Engineer: The target is a bacterial ribosomal protein, possibly just one domain of it: MKKGSGCSWQGTGKKGTEDSFQGAEKRQDANSYLTFEDLEVWKRASRLSANIYKELASLKDFGFKDQITRSGLSIPSNIAEGIERESNKECINFLQYAKGSCGELRTQIYIGLDIGYISDEIGKQWIKETRELSAMLVGLMRSKRNNGSKKAGKKGAGGSFQGTS

The starting nanobody, numbered sequentially along its chain, is: QVQLVESGGGLVQPGGSLRLSCAASGFTSSLSIMGWYRQAPGKQRELVARFVSPSRQIYADSVKGRFTISGDNAKNTVYLQMNSLKPEDTAVYYCNAFVFDVEDISSSGFYWGQGTQVTVSS

Modelled complex:
């Protein structure tokens, strides 16, 4: 069994790895096996998901409960998928999906607040968390883009795209 | 323990259809997001479709309009309807689930089926 890891391979700090890989390369530091479980954004998204599920466990509106818990779960799921991709471009696409799920979840939290399914105190905490997660995802996507296309000082702003790679 | 069982693969002529099924079992009180991936010889495994919810599905560009993913939450099952199949769709198709354990998030993770072969040839 092989262990695939994140969107871009970064080979510093690796420790004790796939030693059955005599022909594999030279990634031996612990940090060379960065996995999505190590990311703060994944940990926080997972905790938010669990909290939503637990807080709404007694809710009788099963349709609302099902939709909001699935929206919550899709955040850590998409982060994990993105980190498992070998291509930075694919990683960024999945991180974009995760960010979209943050917005969808935040909308559902506002609705839950308005109809009384979610208390004001908890709803404010969850809204804040979805905003922070979204910001962390933007930062992570920016980091992956810079790391994967750091060949020339590209001005990817303007209308001309340079260095699609 | 969690198991994913795929079915429905096979040999089909170009333009034909197949329907894949994947049933997950072994959950206790977990949530899951399921999908399909494929791997052709010499290529990396790629996402085909992901069923996030009844209102949200994700498709690879190469299958959009031809494949449809659907789910049955009561059975923890996901289906992939594959229409207008092409030789380039030939691959091993893997069911995947991200299973979330709300009581112990550290035991959450990805689970994979053993794969089912889809071969499209004239």
């Amino acid at each position: 069994m092989k262990k695939g890891s994140g969107c871009s391979w970064q080979g510093t700090g690796k420790k004790g790895t796939e030693d059955s890989f005599q022909g594999a390369e030279k990634r031996q530091d612990a940090n060379s096996y960065l996995t999505f479980e190590d990311l703060e954004v994944w940990k926080r998204a997972s905790r938010l998901s669990a909290n939503i599920y637990k807080e709404l466990a007694s809710l009788k509106d099963f349709g609302f409960k099902d939709q909001i818990t699935r929206s919550g779960l899709s955040i850590p799921s998409n982060i994990a998928e993105g980190i498992e991709r070998e291509s930075n471009k694919e990683c960024i696409n999945f991180l974009q999906y995760a960010k979209g799920s943050c917005g969808e979840l935040r909308t559902q939290i506002y609705i839950g607040l308005d109809i009384g399914y979610i208390s004001d105190e908890i709803g404010k905490q969850w809204i804040k968390e979805t905003r922070e997660l979204s910001a962390m995802l933007v930062g992570l996507m920016r980091s992956k883009r810079n790391n994967g296309s750091k060949k020339a000082g590209k001005k990817g702003a303007g209308g001309s795209f340079q260095g699609t790679s | 323990q969690v198991q994913l069982v795929e079915s429905g693969g096979g040999l089909v002529q170009p333009g034909g259809s197949l329907r894949l099924s994947c049933a997950a079992s072994g959950f206790t009180s977990s949530l899951s997001i399921m999908g399909w991936y494929r791997q052709a010889p010499g290529k990396q495994r790629e996402l085909v479709a992901r069923f996030v919810s009844p209102s949200r599905q994700i498709y690879a560009d190469s299958v959009k309009g031809r494949f449809t993913i659907s789910g049955d939450n009561a059975k923890n099952t996901v289906y992939l309807q594959m229409n207008s199949l092409k030789p380039e769709d030939t691959a091993v198709y893997y069911c995947n689930a991200f299973v979330f354990d709300v009581e112990d998030i550290s035991s959450s993770g990805f689970y994979w089926g053993q794969g089912t072969q889809v071969t499209v040839s004239s």

Analyst: The structures and binding outcomes are all computed, with no measured affinities behind them.

Engineer: What does F98N do in the binder's CDR3?

Analyst: Predicted binding is much weaker. In the starting design, our reference, F98 rests against target helix residues L73 and S77. The mutant has no reliable pose, so its contacts are unknown, but a small polar amide probably cannot replace the ring's nonpolar surface.

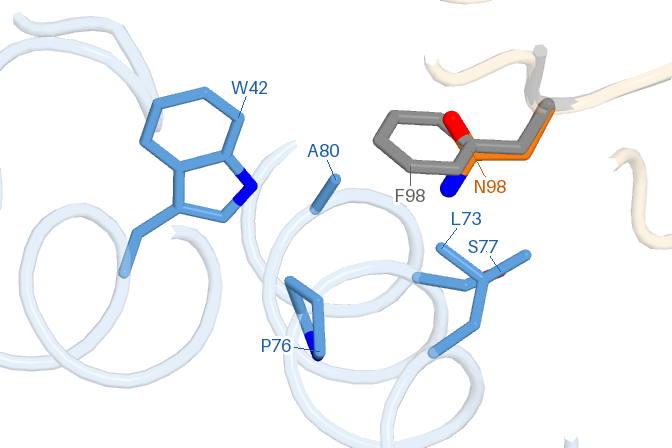
F98N near the target's L73 and S77, with the old side chain gray, the new one orange and target residues blue. Throughout, dashed lines are the polar contacts of just the one model drawn; a bond that most other predictions lack is treated as absent in the text.

Engineer: And R50Y, in CDR2?

Analyst: It also makes predicted binding far weaker. R50 forms a hydrogen bond with the target's N78 and a salt bridge with E81. Tyrosine can donate a hydrogen bond but has no positive charge, which may be why no dependable pose emerges.

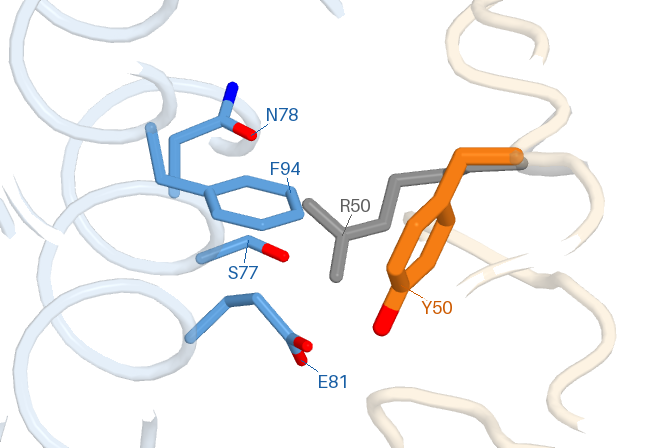
R50Y beside the target's N78 and E81.

Engineer: How does L31F/F100N fare?

Analyst: Predicted binding weakens sharply, and the binder's placement becomes uncertain. In the reference, L31 of CDR1 meets the target's Y53, while F100 of CDR3 covers S46, S49, A50 and L73. Asparagine may be too polar for that patch, or the new ring at 31 may fit poorly; the pair cannot tell us which.

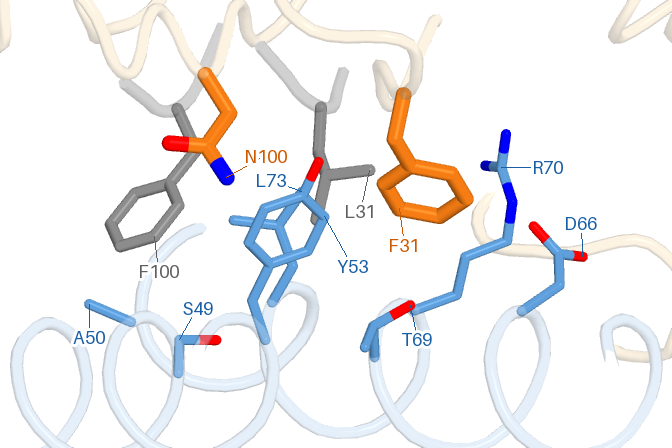
L31F/F100N with the target's S49, A50, Y53 and L73.

Engineer: What about V102T, further along CDR3?

Analyst: Weaker predicted binding, with no trustworthy pose. V102 lies against the target's Y53, and its backbone hydrogen-bonds to K54. Threonine has nearly the same shape but swaps a methyl for a hydroxyl, suggesting that nonpolar character matters here.

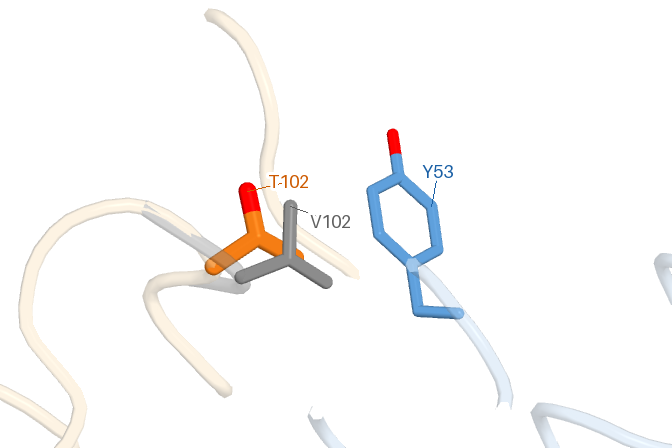
V102T next to the target's Y53.

Engineer: What happens with S29V in CDR1?

Analyst: The prediction is weaker binding. S29 only grazes the target's Y53, and the mutant's pose is unresolved, so contacts don't explain the loss. Valine branches close to the backbone and might disturb the loop.

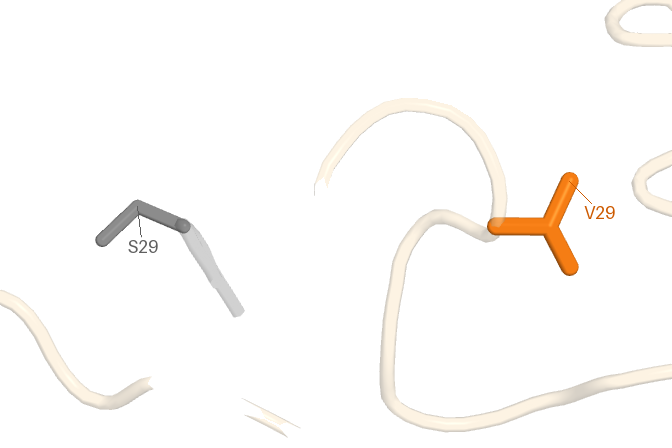
S29V, with no target residue close enough to be drawn.

Engineer: Suppose we combine L31G/V102R.

Analyst: That pair is predicted to bind more weakly, without a clear pose. Both original side chains touch the target's Y53. Glycine removes one, and arginine replaces the other with a long, positive group near the target's K54. Either could hurt.

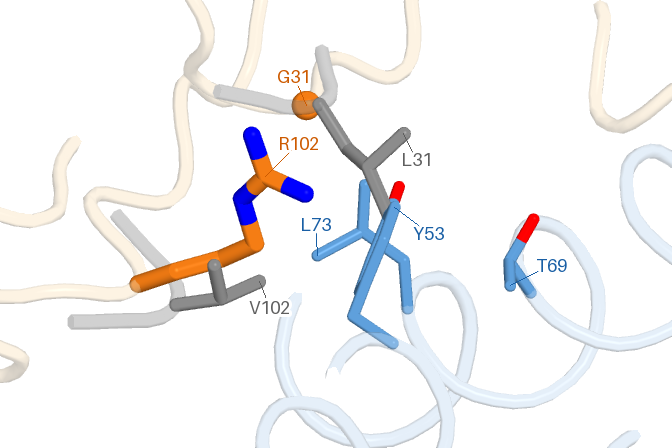
L31G/V102R with the target's Y53, T69 and L73.

Engineer: What comes of F110R in CDR3?

Analyst: Binding is computed to be weaker. F110 sits against the target's F36, A80 and E81. Arginine could in principle pair with that glutamate, but no convincing pose appears. I infer that the ring's nonpolar contact is worth more than an added charge.

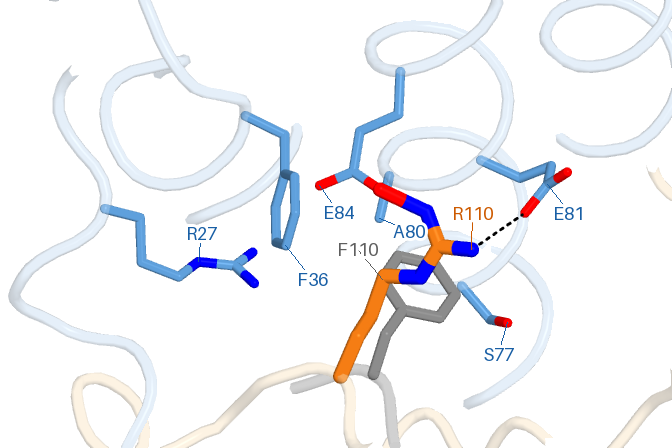
F110R among the target's F36, A80 and E81.

Engineer: And F98E/V102G together?

Analyst: A large drop in predicted binding, again with no settled pose. Glutamate brings charge where F98 meets the target's L73 and S77, and glycine removes the side chain facing Y53. Both positions already suffer from single polar substitutions, so either mutation might be responsible.

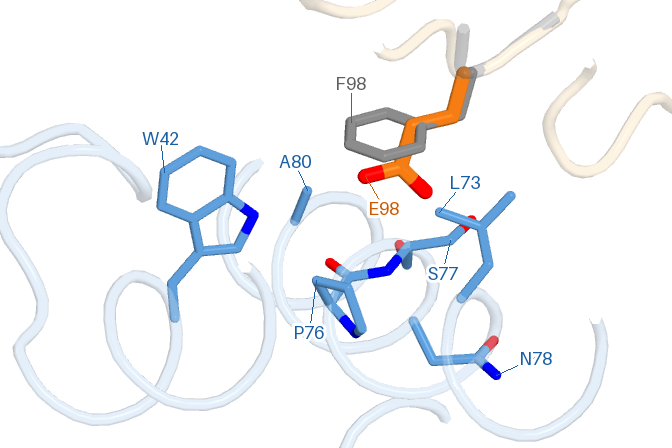
F98E near the target's W42, L73, P76 and S77.

Engineer: How about L31I/I33W, both in CDR1?

Analyst: Predicted binding is far weaker, and the complex cannot be placed reliably. I33 nestles against the target's L73 and S74, where tryptophan may be too bulky. Isoleucine at 31 also reshapes the side chain that meets Y53, so the cause stays open.

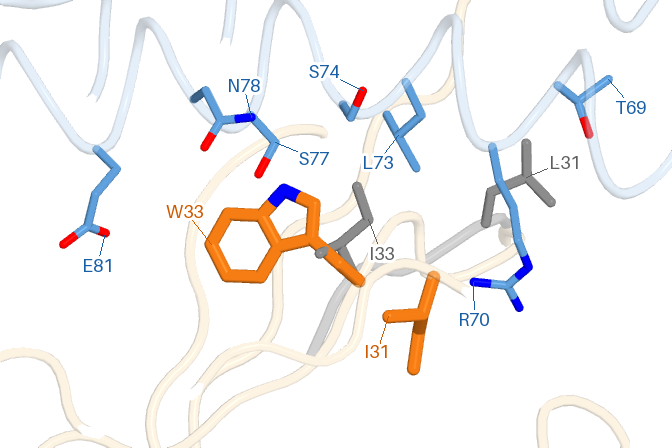
L31I/I33W with the target's R70, L73, S74 and S77.

Engineer: What does R56K/E103R give?

Analyst: It gives weaker predicted binding and an uncertain pose. R56 in CDR2 forms a salt bridge with the target's E104; lysine keeps the charge but changes the reach and geometry. E103 in CDR3 only brushes the target's K54, though reversing its charge could introduce repulsion. Neither effect is isolated.

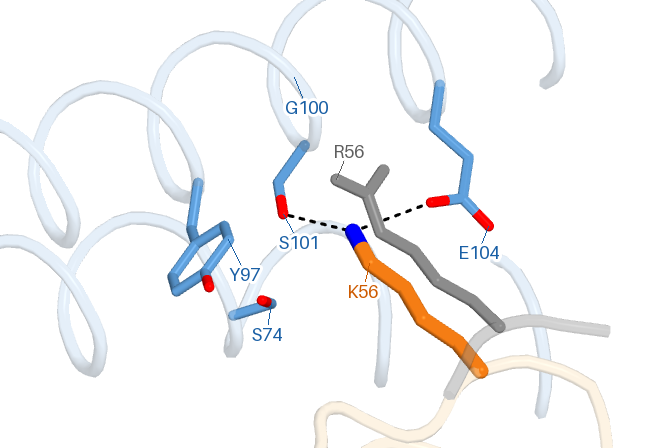
R56K near the target's Y97, S101 and E104.

Engineer: And I33V/D104N?

Analyst: This mutant is also expected to bind more weakly, with no reliable pose. Valine is a carbon short of isoleucine and may cover the target's L73 and S74 less well. The binder's D104 has no persistent target contact, but losing its charge could still affect CDR3.

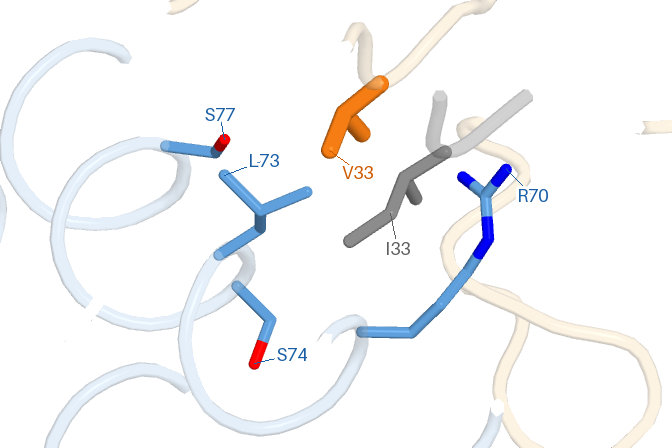
I33V beside the target's L73 and S74.

Engineer: Back at position 50, what does R50H do?

Analyst: Predicted binding is weaker, though the loss is smaller than with tyrosine. The pose is again unclear. Histidine is shorter than arginine and mostly neutral, so both replacements point to a need for a long, positive side chain reaching the target's N78 and E81.

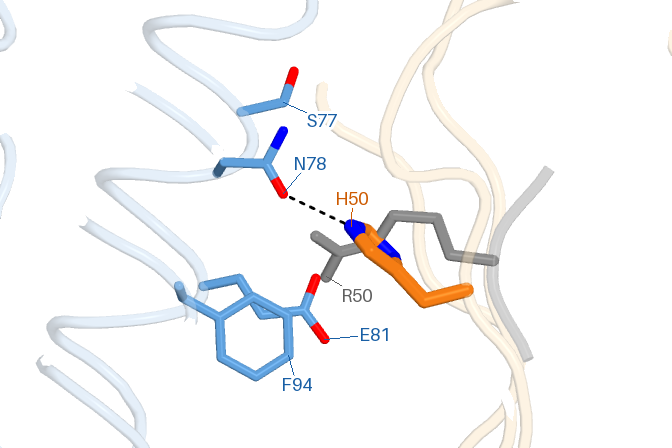
R50H with the target's S77, N78 and E81.

Engineer: What about S29F?

Analyst: Predicted binding is much stronger, and this becomes the reference. The pose shifts, and where serine merely skimmed the target's Y53, the backbone of F29 hydrogen-bonds to R70. The binder's S30 gains a backbone hydrogen bond to Y53, I33 reaches S77, and F100 reaches Y53, while N73 loses its hydrogen bond to R70.

The new bond at 29 doesn't involve the ring, so phenylalanine may help by reshaping CDR1. Hydrophobicity alone is no explanation, given the valine result.

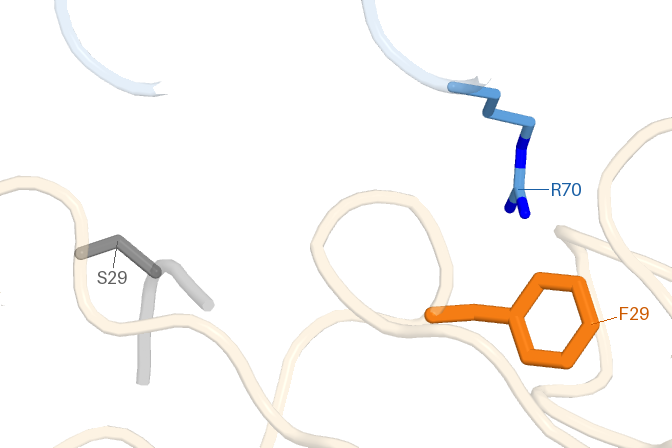
S29F near the target's R70.

Engineer: With F29 in place, how does I105V/S108G do in CDR3?

Analyst: Much weaker predicted binding than the reference. I105 spans the target's W42, S46 and R47, whereas valine retains only S46. Position 108 has no lasting contact before or after. The pose moves, costing the binder's V52 its backbone hydrogen bond to R70 and V102 its packing against K54. The shorter side chain or a more flexible loop could be responsible.

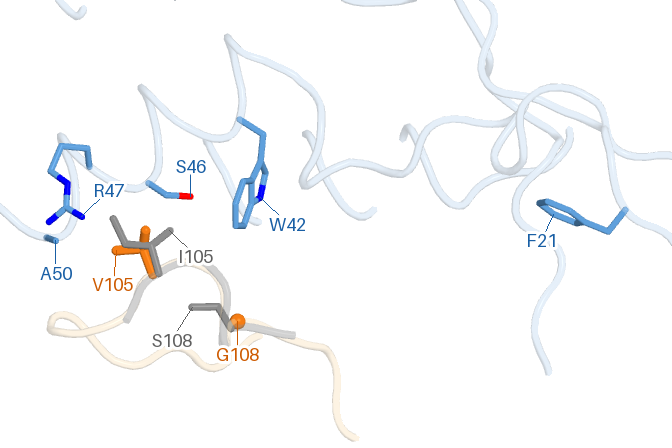
I105V/S108G with the target's W42, S46 and R47.

Engineer: And S30G in CDR1?

Analyst: It weakens predicted binding relative to the S29F reference. The backbone hydrogen bond from S30 to the target's Y53 disappears, and glycine makes only glancing contact with T69, R70 and L73. The binder's F98 also loses L73, and F100 loses Y53. Glycine has the same backbone bonding groups, so its extra flexibility is a plausible cause.

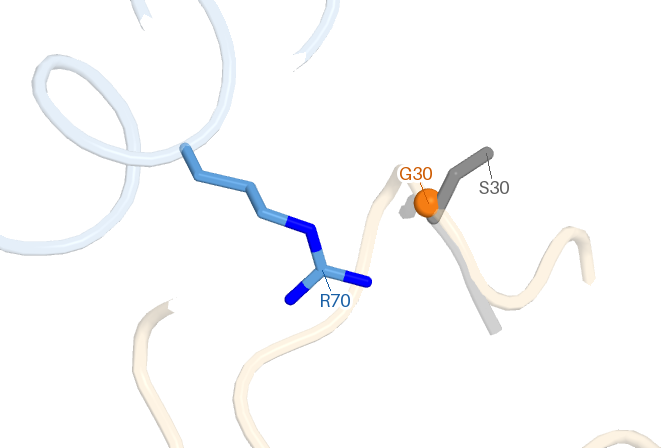
S30G near the target's R70.

Engineer: What is the result for R56N/F100L?

Analyst: Stronger predicted binding, so both mutations join S29F in the reference. R56 has a salt bridge to the target's E104 and a hydrogen bond to S101; asparagine replaces these with a hydrogen bond to E104. L100 keeps the contacts with S46, S49, A50 and L73 but gives up Y53.

As the pose shifts, the binder's F98 gains W42 and P76, and V102 gains a backbone hydrogen bond to K54. Leucine may let CDR3 settle more snugly, but neither mutation can be credited alone.

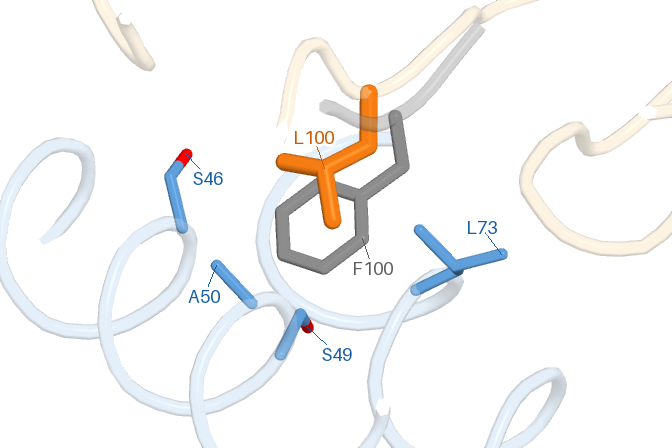
F100L against the target's S46, S49, A50 and L73.

Engineer: Which design is best overall?

Analyst: S29F/R56N/F100L, which has a confidently modelled interface and much stronger predicted binding than the start. Its sequence is: QVQLVESGGGLVQPGGSLRLSCAASGFTFSLSIMGWYRQAPGKQRELVARFVSPSNQIYADSVKGRFTISGDNAKNTVYLQMNSLKPEDTAVYYCNAFVLDVEDISSSGFYWGQGTQVTVSS

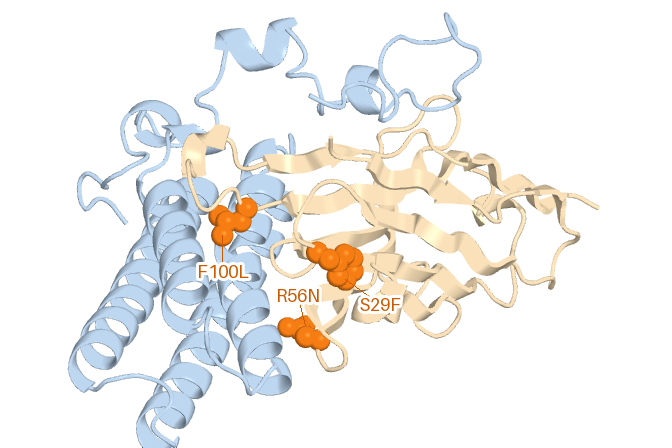
The final complex, with the target pale blue, the binder pale orange and the side chains that differ from the start as orange spheres.

Engineer: So what does this target want from a binder?

Analyst: The predictions favor nonpolar side chains across its helices: F98 against W42, P76 and S77, L100 against A50 and L73, V102 against Y53 and K54, and F110 against F36 and A80. L31, I33 and I105 extend that surface, although their replacements appear only in pairs. In CDR1, the preference is for phenylalanine at 29 and serine at 30, probably for loop shape.

Among polar contacts, they favor keeping R50 for the target's N78 and E81, while neutral N56 can serve E104, at least alongside L100. The binder's S32 and V52 backbones bond to R70, and its framework contributes Y37 against E81 and L47 against F94, though no mutant probes these.

They argue against polar or charged replacements at 98, 102 and 110, tyrosine or histidine at 50, valine at 29 and glycine at 30. Less certainly, they discourage asparagine at 100, resizing I33 and shortening I105.